# Nanobody design against a LytR/AlgR family response regulator

The target was a LytR/AlgR family response regulator transcription factor from an unclassified Flavihumibacter, possibly just one domain of the protein. The site lay mostly on its strands and adjoining loops, a surface mixing polar, charged and hydrophobic side chains.

Target sequence: MQLHELYIRNNNRRYRVALEDILLVESSNNYCRIHTTAKKSHLVRRPLEDLADKLPAEAFIRIHKSYIIGRSHIQFFEGYNVQVNDKRLPIGRAYYNELMKSMVVF

Starting binder, a 114-residue nanobody: QVQLQESGGGLVQAGGSLRLSCAASGSISSDDSMGWYRQAPGKQREFVAISHNGETFYAGSVKGRFTISRDNAKNTVYLQMNSLEPEDTAVYYCNVRKLLSNYWGQGTQVTVSA

The predicted pose of the binder on its target:
Amino acid sequence: MQLHELYIRNNNRRYRVALEDILLVESSNNYCRIHTTAKKSHLVRRPLEDLADKLPAEAFIRIHKSYIIGRSHIQFFEGYNVQVNDKRLPIGRAYYNELMKSMVVF
Amino acid sequence: QVQLQESGGGLVQAGGSLRLSCAASGSISSDDSMGWYRQAPGKQREFVAISHNGETFYAGSVKGRFTISRDNAKNTVYLQMNSLEPEDTAVYYCNVRKLLSNYWGQGTQVTVSA
């Protein structure tokens, strides 16, 4: 069974967020922020590890202690950075080697 | 670039009230978080309250006593602090969080005497 969306509870509502619309999830202060293609973010009162456990690895990859990115939105890697749409994100030192080994490069 | 100016700190008796203000310069959208953190002597900075896209979030220790509000037209966030306790004594910091940028004010001292 393949996951297609998340529901985020805020103010007695459950907001639907399609997985293909998720650009990245960031750990920010005491919350995670889910950034979407609609240029709108959702706050979630959960640690990033909880979201990492729920998000399918075929669609998402953790690149930093603070960032998980949607694989379908990656444009390129350059040095210790990745471009996701119009955003340039750092790759954490602890994540770099495994990330590089996981790529199929021609 | 965002610059933050806090005001409203001071000395108050237990049970009293204070209202903190923080004006931000620069471009702030409703999707940028604005909030308050505090740091007591010898302790780590801790979350107090945050305003994001019309939603508000509070630390458990201040819920029901503190109220955050935000005026997006003025790029200003407020913290109304009621029923203050000596344990609320700290430097209170204003924060603006964008995706790749995290801006902090210089802090304002709040001191609650018994």

All structures and outcomes here were computed, with each mutation judged by its modelled interface rather than by experiment. Residues are numbered sequentially along each chain, not by an antibody scheme, and a "position" always belongs to the binder. Each step was made on the baseline, the best design up to that point, and compared with it.

## 1. E to L at position 55

Changing E to L at position 55, in CDR2, was predicted to be harmful. The glutamate had rested against target N10 and N11 and hydrogen bonded to N11, whereas the mutant could not be placed with confidence. Leucine offers these amides no polar partner, which may explain the loss. The baseline was kept.

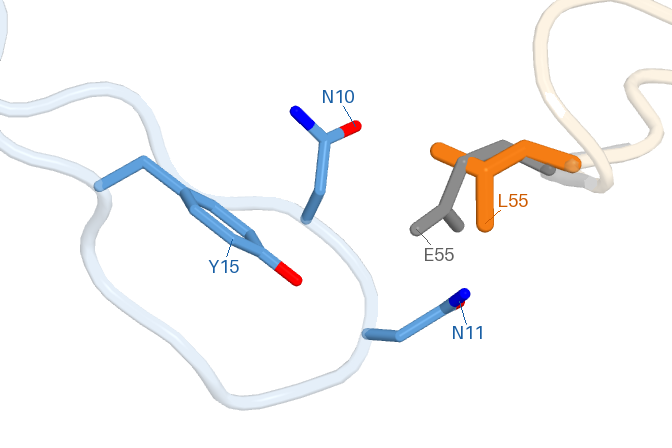
E to L at position 55 near target N10, N11 and Y15, with the old side chain gray, the new one orange and target residues blue. In every panel, a dashed line is a polar contact in that particular model; the text goes by what most predictions agree on, which may be fewer bonds.

## 2. T to Y at position 56

T to Y at position 56, also in CDR2, was predicted to be neutral. The threonine had no consistent contact with the target, and the much larger tyrosine only grazed target N11. This side chain seemed to lie outside the working interface, and the mutation was not adopted.

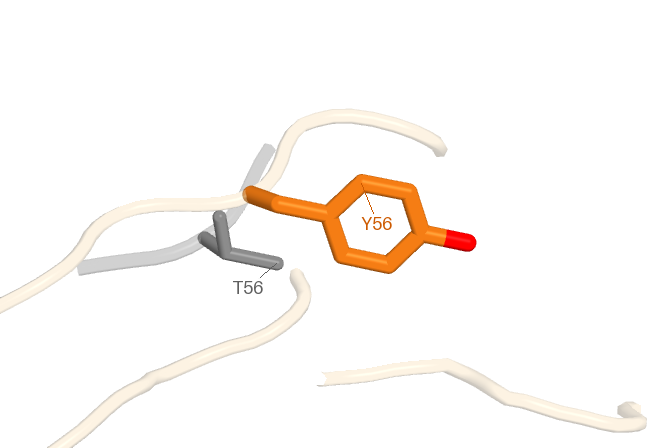
T to Y at position 56, with no target residue near enough to draw.

## 3. N to T at position 53

With N to T at position 53, the binder was less likely to bind, by the model. This CDR2 asparagine had hydrogen bonded to the backbone of target S41, and the mutant had no reliable pose. Threonine is polar too, but its shorter, branched shape may have suited the loop poorly. The asparagine stayed.

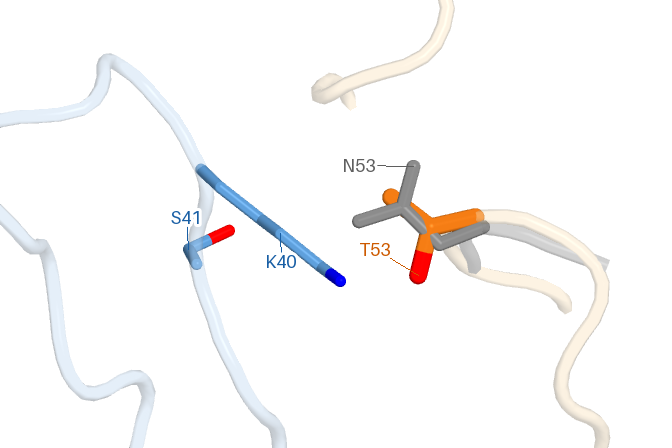
N to T at position 53, beside target K40 and S41.

## 4. D to E at position 31

D to E at position 31, in CDR1, was expected to hurt. The aspartate had packed against target K40 and S41 and hydrogen bonded to the side chain and backbone of S41. The mutant's placement was uncertain. Since the charge was unchanged, the extra methylene probably spoiled a close fit. The baseline stood.

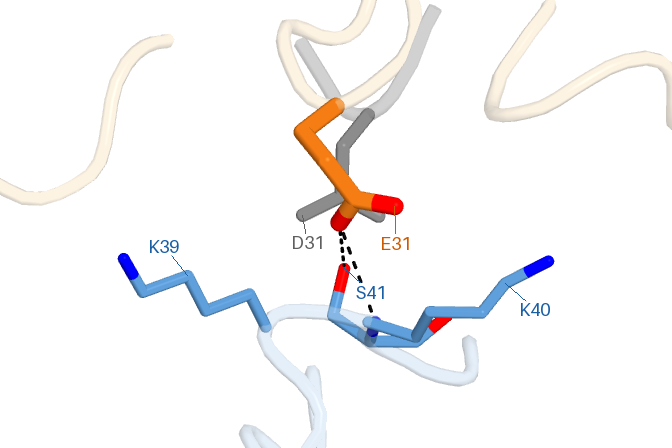
D to E at position 31, with target K39, K40 and S41.

## 5. H to M at position 52

The CDR2 mutation H to M at position 52 was predicted to be deleterious. Histidine had combined a hydrogen bond to target S41 with packing against target L43. Methionine could plausibly supply the packing but hardly the hydrogen bond, and no dependable complex emerged. It was discarded.

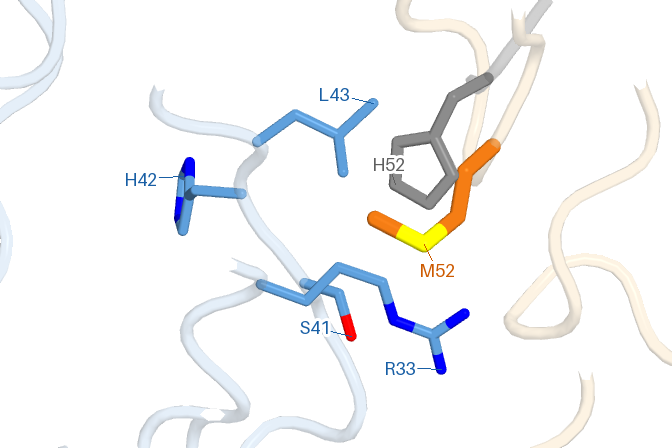
H to M at position 52, among target R33, S41, H42 and L43.

## 6. D to L at position 31, E to Y at 55, L to S at 100

Together, D to L at position 31, E to Y at position 55 and L to S at position 100 were predicted to be harmful. They removed the acidic side chains that had hydrogen bonded to target S41 and N11, plus a CDR3 leucine that brushed target Y67, R88 and L89. The binding arrangement became uncertain, and no single mutation could be blamed. None was kept.

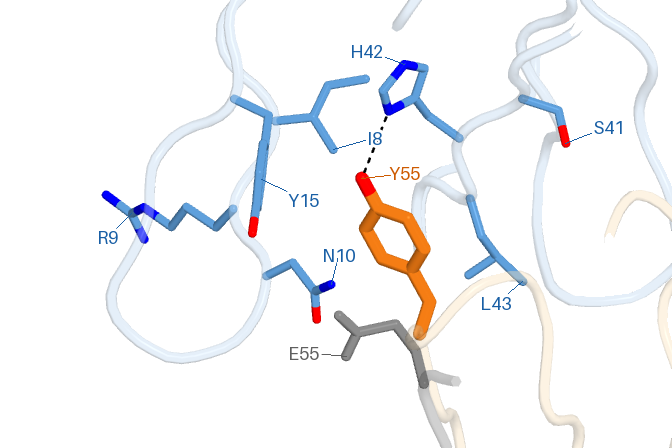
E to Y at position 55, with target residues including N10, Y15, S41 and L43.

## 7. N to L at position 95

N to L at position 95, at the base of CDR3, made binding less likely in the model. The asparagine had hydrogen bonded to target N29. Leucine is similar in size but lacks the amide, so the failure to find a trustworthy pose may reflect a lost polar pairing. The baseline was unchanged.

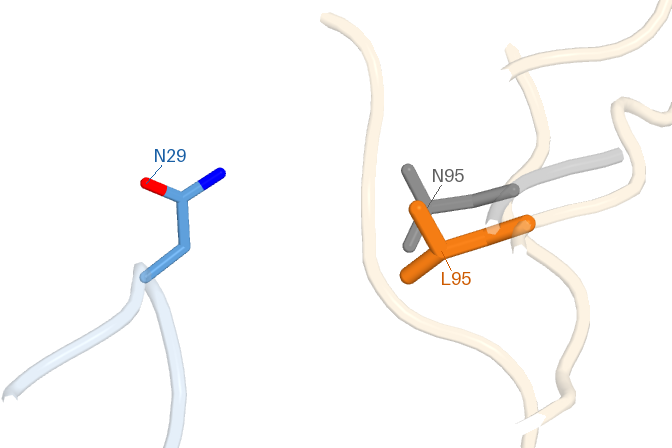
N to L at position 95, next to target N29.

## 8. T to N at position 56

T to N at position 56 was predicted to be harmless, though no better. Neither side chain held a steady contact. Elsewhere, binder N102 gained a hydrogen bond to target N29, while binder F57 lost its packing against target R45. As in step 2, the side chain here seemed to matter little, and threonine remained.

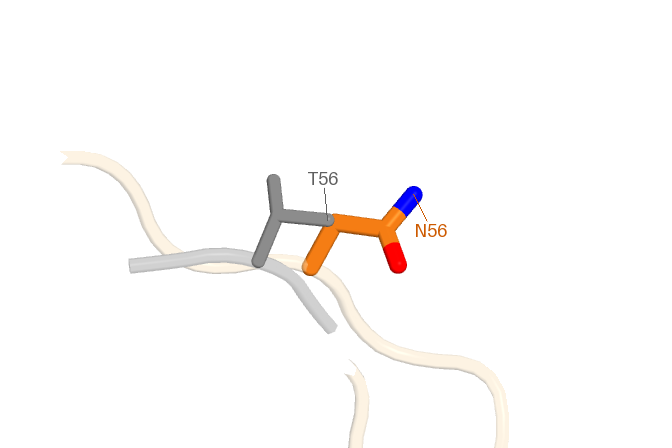
T to N at position 56, where no target residue lies close enough to appear.

## 9. H to Y at position 52, F to M at 57, L to I at 100

The combination of H to Y at position 52, F to M at position 57 and L to I at position 100 was predicted to be strongly deleterious. Binder H52 had engaged target S41 and L43, binder F57 had lain against target Y31, L43 and R45, and binder L100 had been peripheral. No credible pose remained. Disturbing both CDR2 rings around target L43 was a plausible cause, but the effects could not be separated. All three were dropped.

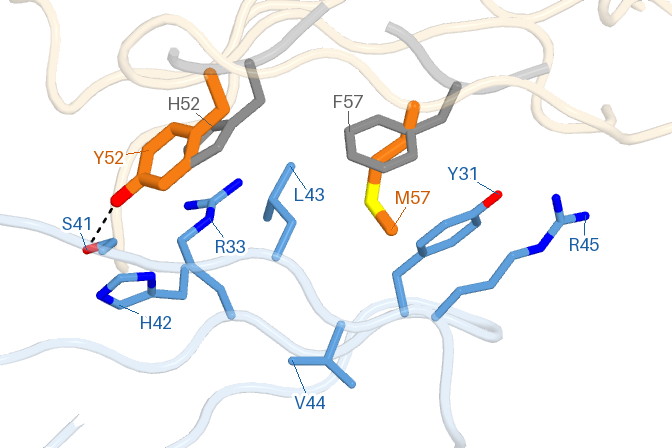
H to Y at position 52 and F to M at position 57, with target residues including Y31, S41, L43 and R45.

## 10. F to S at position 57

On its own, F to S at position 57 was expected to hurt. The phenylalanine ring had covered target Y31, L43 and R45, a surface that a small, polar serine would probably leave bare. The model could not settle on a complex, and the baseline was retained.

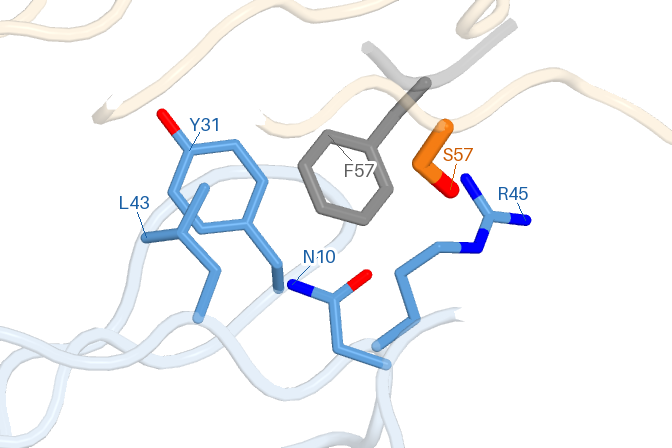
F to S at position 57, facing target N10, Y31, L43 and R45.

## 11. L to I at position 99

In CDR3, L to I at position 99 was predicted to be harmful. Leucine had packed against target E26, H35 and K87, while the isoleucine variant had no well-defined placement. The two are isomers, so shape was the likely issue: isoleucine carries its branch nearer the backbone. It was not carried forward.

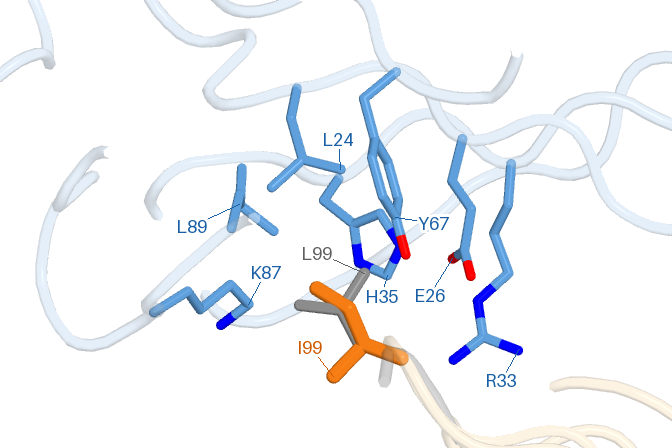
L to I at position 99, with target residues including E26, H35 and K87.

## 12. F to Y at position 57

F to Y at position 57 was predicted to be neutral. Tyrosine kept the packing against target L43 and traded target Y31 and R45 for packing and a hydrogen bond with target N10. A close approach between the like charges of binder R97 and target R33 also disappeared. Retaining an aromatic ring seemed sufficient, but with no clear gain the baseline kept phenylalanine.

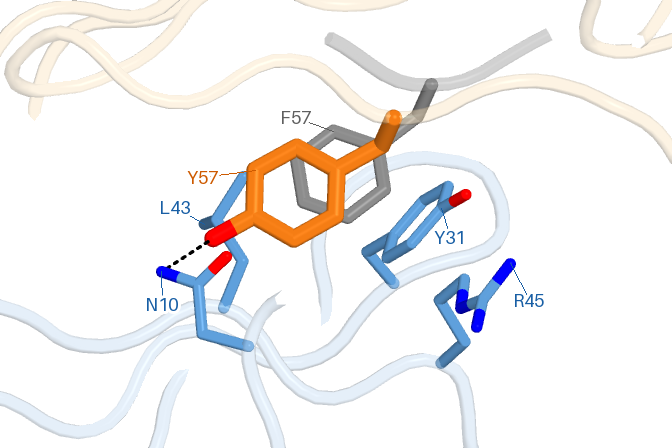
F to Y at position 57, shown with target N10, Y31, L43 and R45.

## 13. N to D at position 53

N to D at position 53 was predicted to be beneficial. The pose shifted, and this residue exchanged its hydrogen bond to the target S41 backbone for hydrogen bonding to target N10, including through the backbone. Binder E55 gained a salt bridge and binder T56 a backbone hydrogen bond, both with target R45, and binder F47 came to rest on target N29.

In return, binder D31 lost packing and a hydrogen bond with target S41, and binder Y37 lost its hydrogen bond to target N29. Aspartate keeps asparagine's shape and is a strong hydrogen bond acceptor, but the gain may have come from the whole rearrangement. This became the baseline.

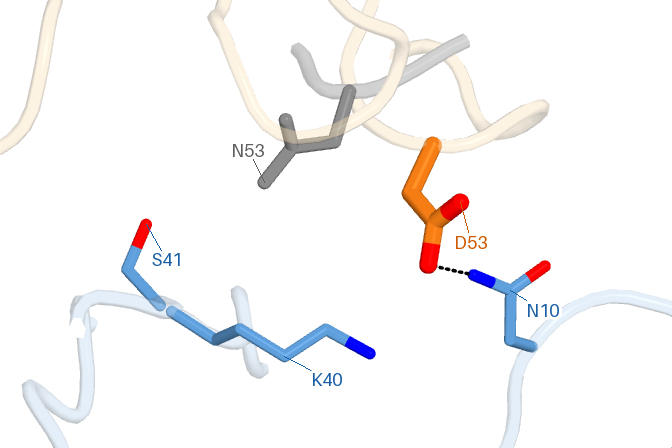
N to D at position 53, with target N10, K40 and S41.

## 14. I to E at position 50

After I to E at position 50, in CDR2, the binder was far less likely to bind, by the model. Isoleucine had packed against target Y31, and the mutant could not be positioned reliably. In this baseline, which already had acidic residues at positions 53 and 55, another negative charge may have cost more than it returned. The baseline from step 13 stood.

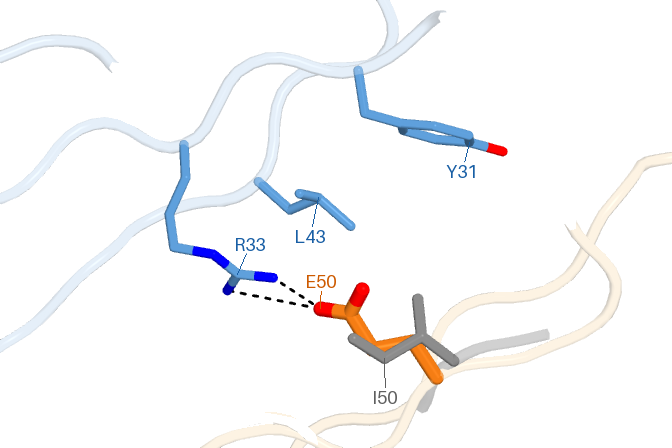
I to E at position 50, near target Y31, R33 and L43.

## 15. L to W at position 99

L to W at position 99 was expected to help. In the shifted pose, leucine had packed only against target K39. Tryptophan spread across target L23, K39 and K40 and hydrogen bonded to the backbone of target T36, while binder Y37 regained its hydrogen bond to target N29. The broad indole probably suited the leucine and the lysines' hydrocarbon stems, and its NH can donate to a carbonyl. The mutation joined the baseline.

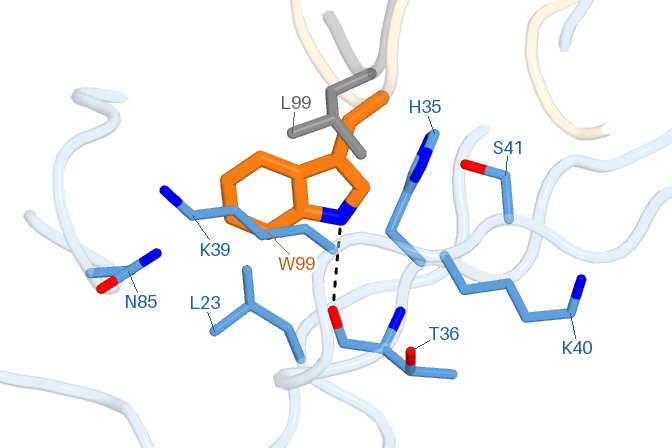
L to W at position 99, with target residues including L23, T36, K39 and K40.

## 16. I to E at position 50, E to Q at 55, N to K at 102

Made together, I to E at position 50, E to Q at position 55 and N to K at position 102 were predicted to be helpful. Where isoleucine had packed against target Y31, binder E50 hydrogen bonded to it and formed a salt bridge with target R33. Binder Q55 stayed against target N10 but gave up the salt bridge to target R45. In CDR3, K102 just reached target E26, where the asparagine had made no lasting contact. Hydrogen bonds from binder S33 to target R33 and from the binder Y58 backbone to target N30 were lost.

The same glutamate had been predicted to be very harmful in step 14, so context mattered. The other two mutations may have offset its charge, or binder W99 may have steadied the pose. No one mutation could take the credit, and all three entered the baseline.

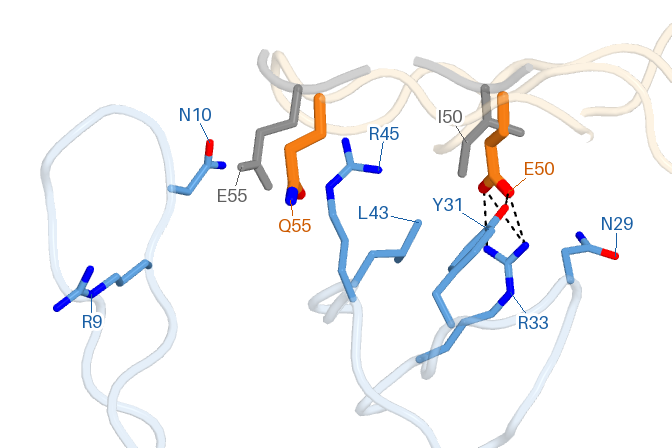
E to Q at position 55 and I to E at position 50, with target residues including N10, Y31, R33 and R45.

## 17. F to V at position 57

F to V at position 57 was predicted to be highly deleterious. Valine still touched target Y31 but no longer reached target L43 or R45, and binder F47 lost its packing against target Y31. Binder S33 regained its hydrogen bond to target R33 and binder K102 formed a salt bridge with target E26, yet these did not compensate. The position apparently needed a ring's breadth, so phenylalanine stayed.

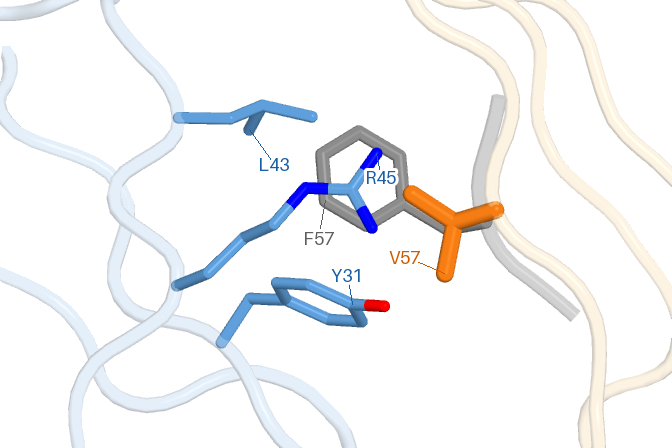
F to V at position 57, opposite target Y31, L43 and R45.

## 18. W to G at position 99

The model made binding less likely with W to G at position 99. Tryptophan's packing against target L23, T36, K39 and K40 and its hydrogen bond to the T36 backbone gave way to glancing contact with target H35, K39 and S41. A new salt bridge between binder D53 and target K40 was not enough, which suggested that the indole's coverage mattered. Tryptophan was kept.

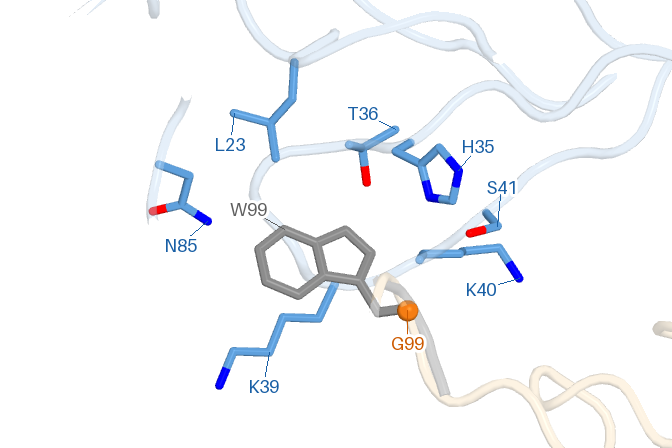
W to G at position 99, with target residues including L23, H35, T36, K39 and K40.

## 19. H to I at position 52

H to I at position 52 was expected to hurt badly. Histidine had packed against target S41 and L43 and hydrogen bonded to the S41 backbone, whereas isoleucine only skimmed target Y31, R33 and L43. Binder D53 also lost its hydrogen bonding to target N10, and binder F47 its packing against target Y31. The flat, polar ring probably helped seat its neighbors, and it was retained.

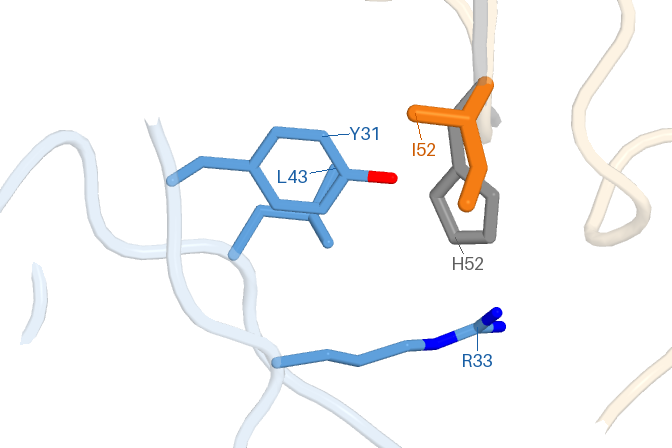
H to I at position 52 with target Y31, R33 and L43, the old binder laid onto the new pose.

## The resulting design

The best design was the baseline from step 16, carrying E50, D53, Q55, W99 and K102. It was predicted to be far more likely to bind than the start, and its interface was modelled with confidence.

Final sequence: QVQLQESGGGLVQAGGSLRLSCAASGSISSDDSMGWYRQAPGKQREFVAESHDGQTFYAGSVKGRFTISRDNAKNTVYLQMNSLEPEDTAVYYCNVRKWLSKYWGQGTQVTVSA

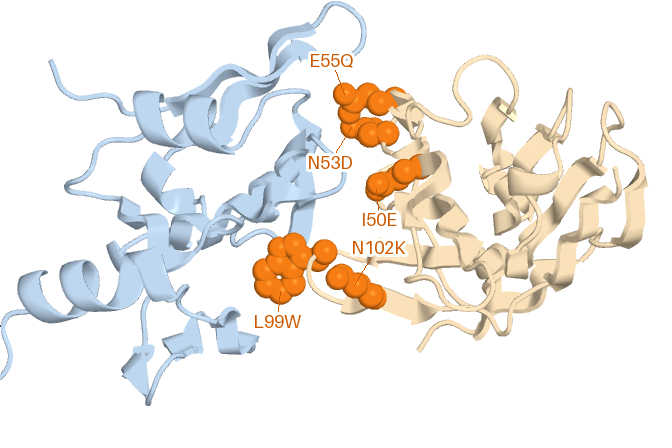
The whole final complex, with the target pale blue, the binder pale orange and the side chains that differ from the start as orange spheres.

## What this target wants from a binder

The predictions favored an interface centered on CDR2, with histidine at position 52 against target S41 and L43 and an aromatic ring at position 57 over target Y31, L43 and R45. They preferred aspartate at position 53, facing target N10, and accepted glutamate or glutamine at position 55. Position 56 bonded through its backbone and, in the starting pose, tolerated other side chains. Glutamate at position 50 paired with target Y31 and R33, but was favored only alongside binder Q55, W99 and K102.

In CDR3, the predictions favored tryptophan at position 99, covering target L23, T36, K39 and K40. Binder L100 lay against target H35 and K87, and framework residues Y37 and F47 met target N29, with F47 also on Y31, though none of these was tested alone.

The predictions argued against aliphatic residues at position 52, small ones at 57, and glycine at 99. In the starting pose they also disfavored leucine at 55 or 95, threonine at 53, glutamate at 31 and isoleucine at 99. Overall, they favored broad rings on the target's hydrophobic patches and closely fitted polar groups around them.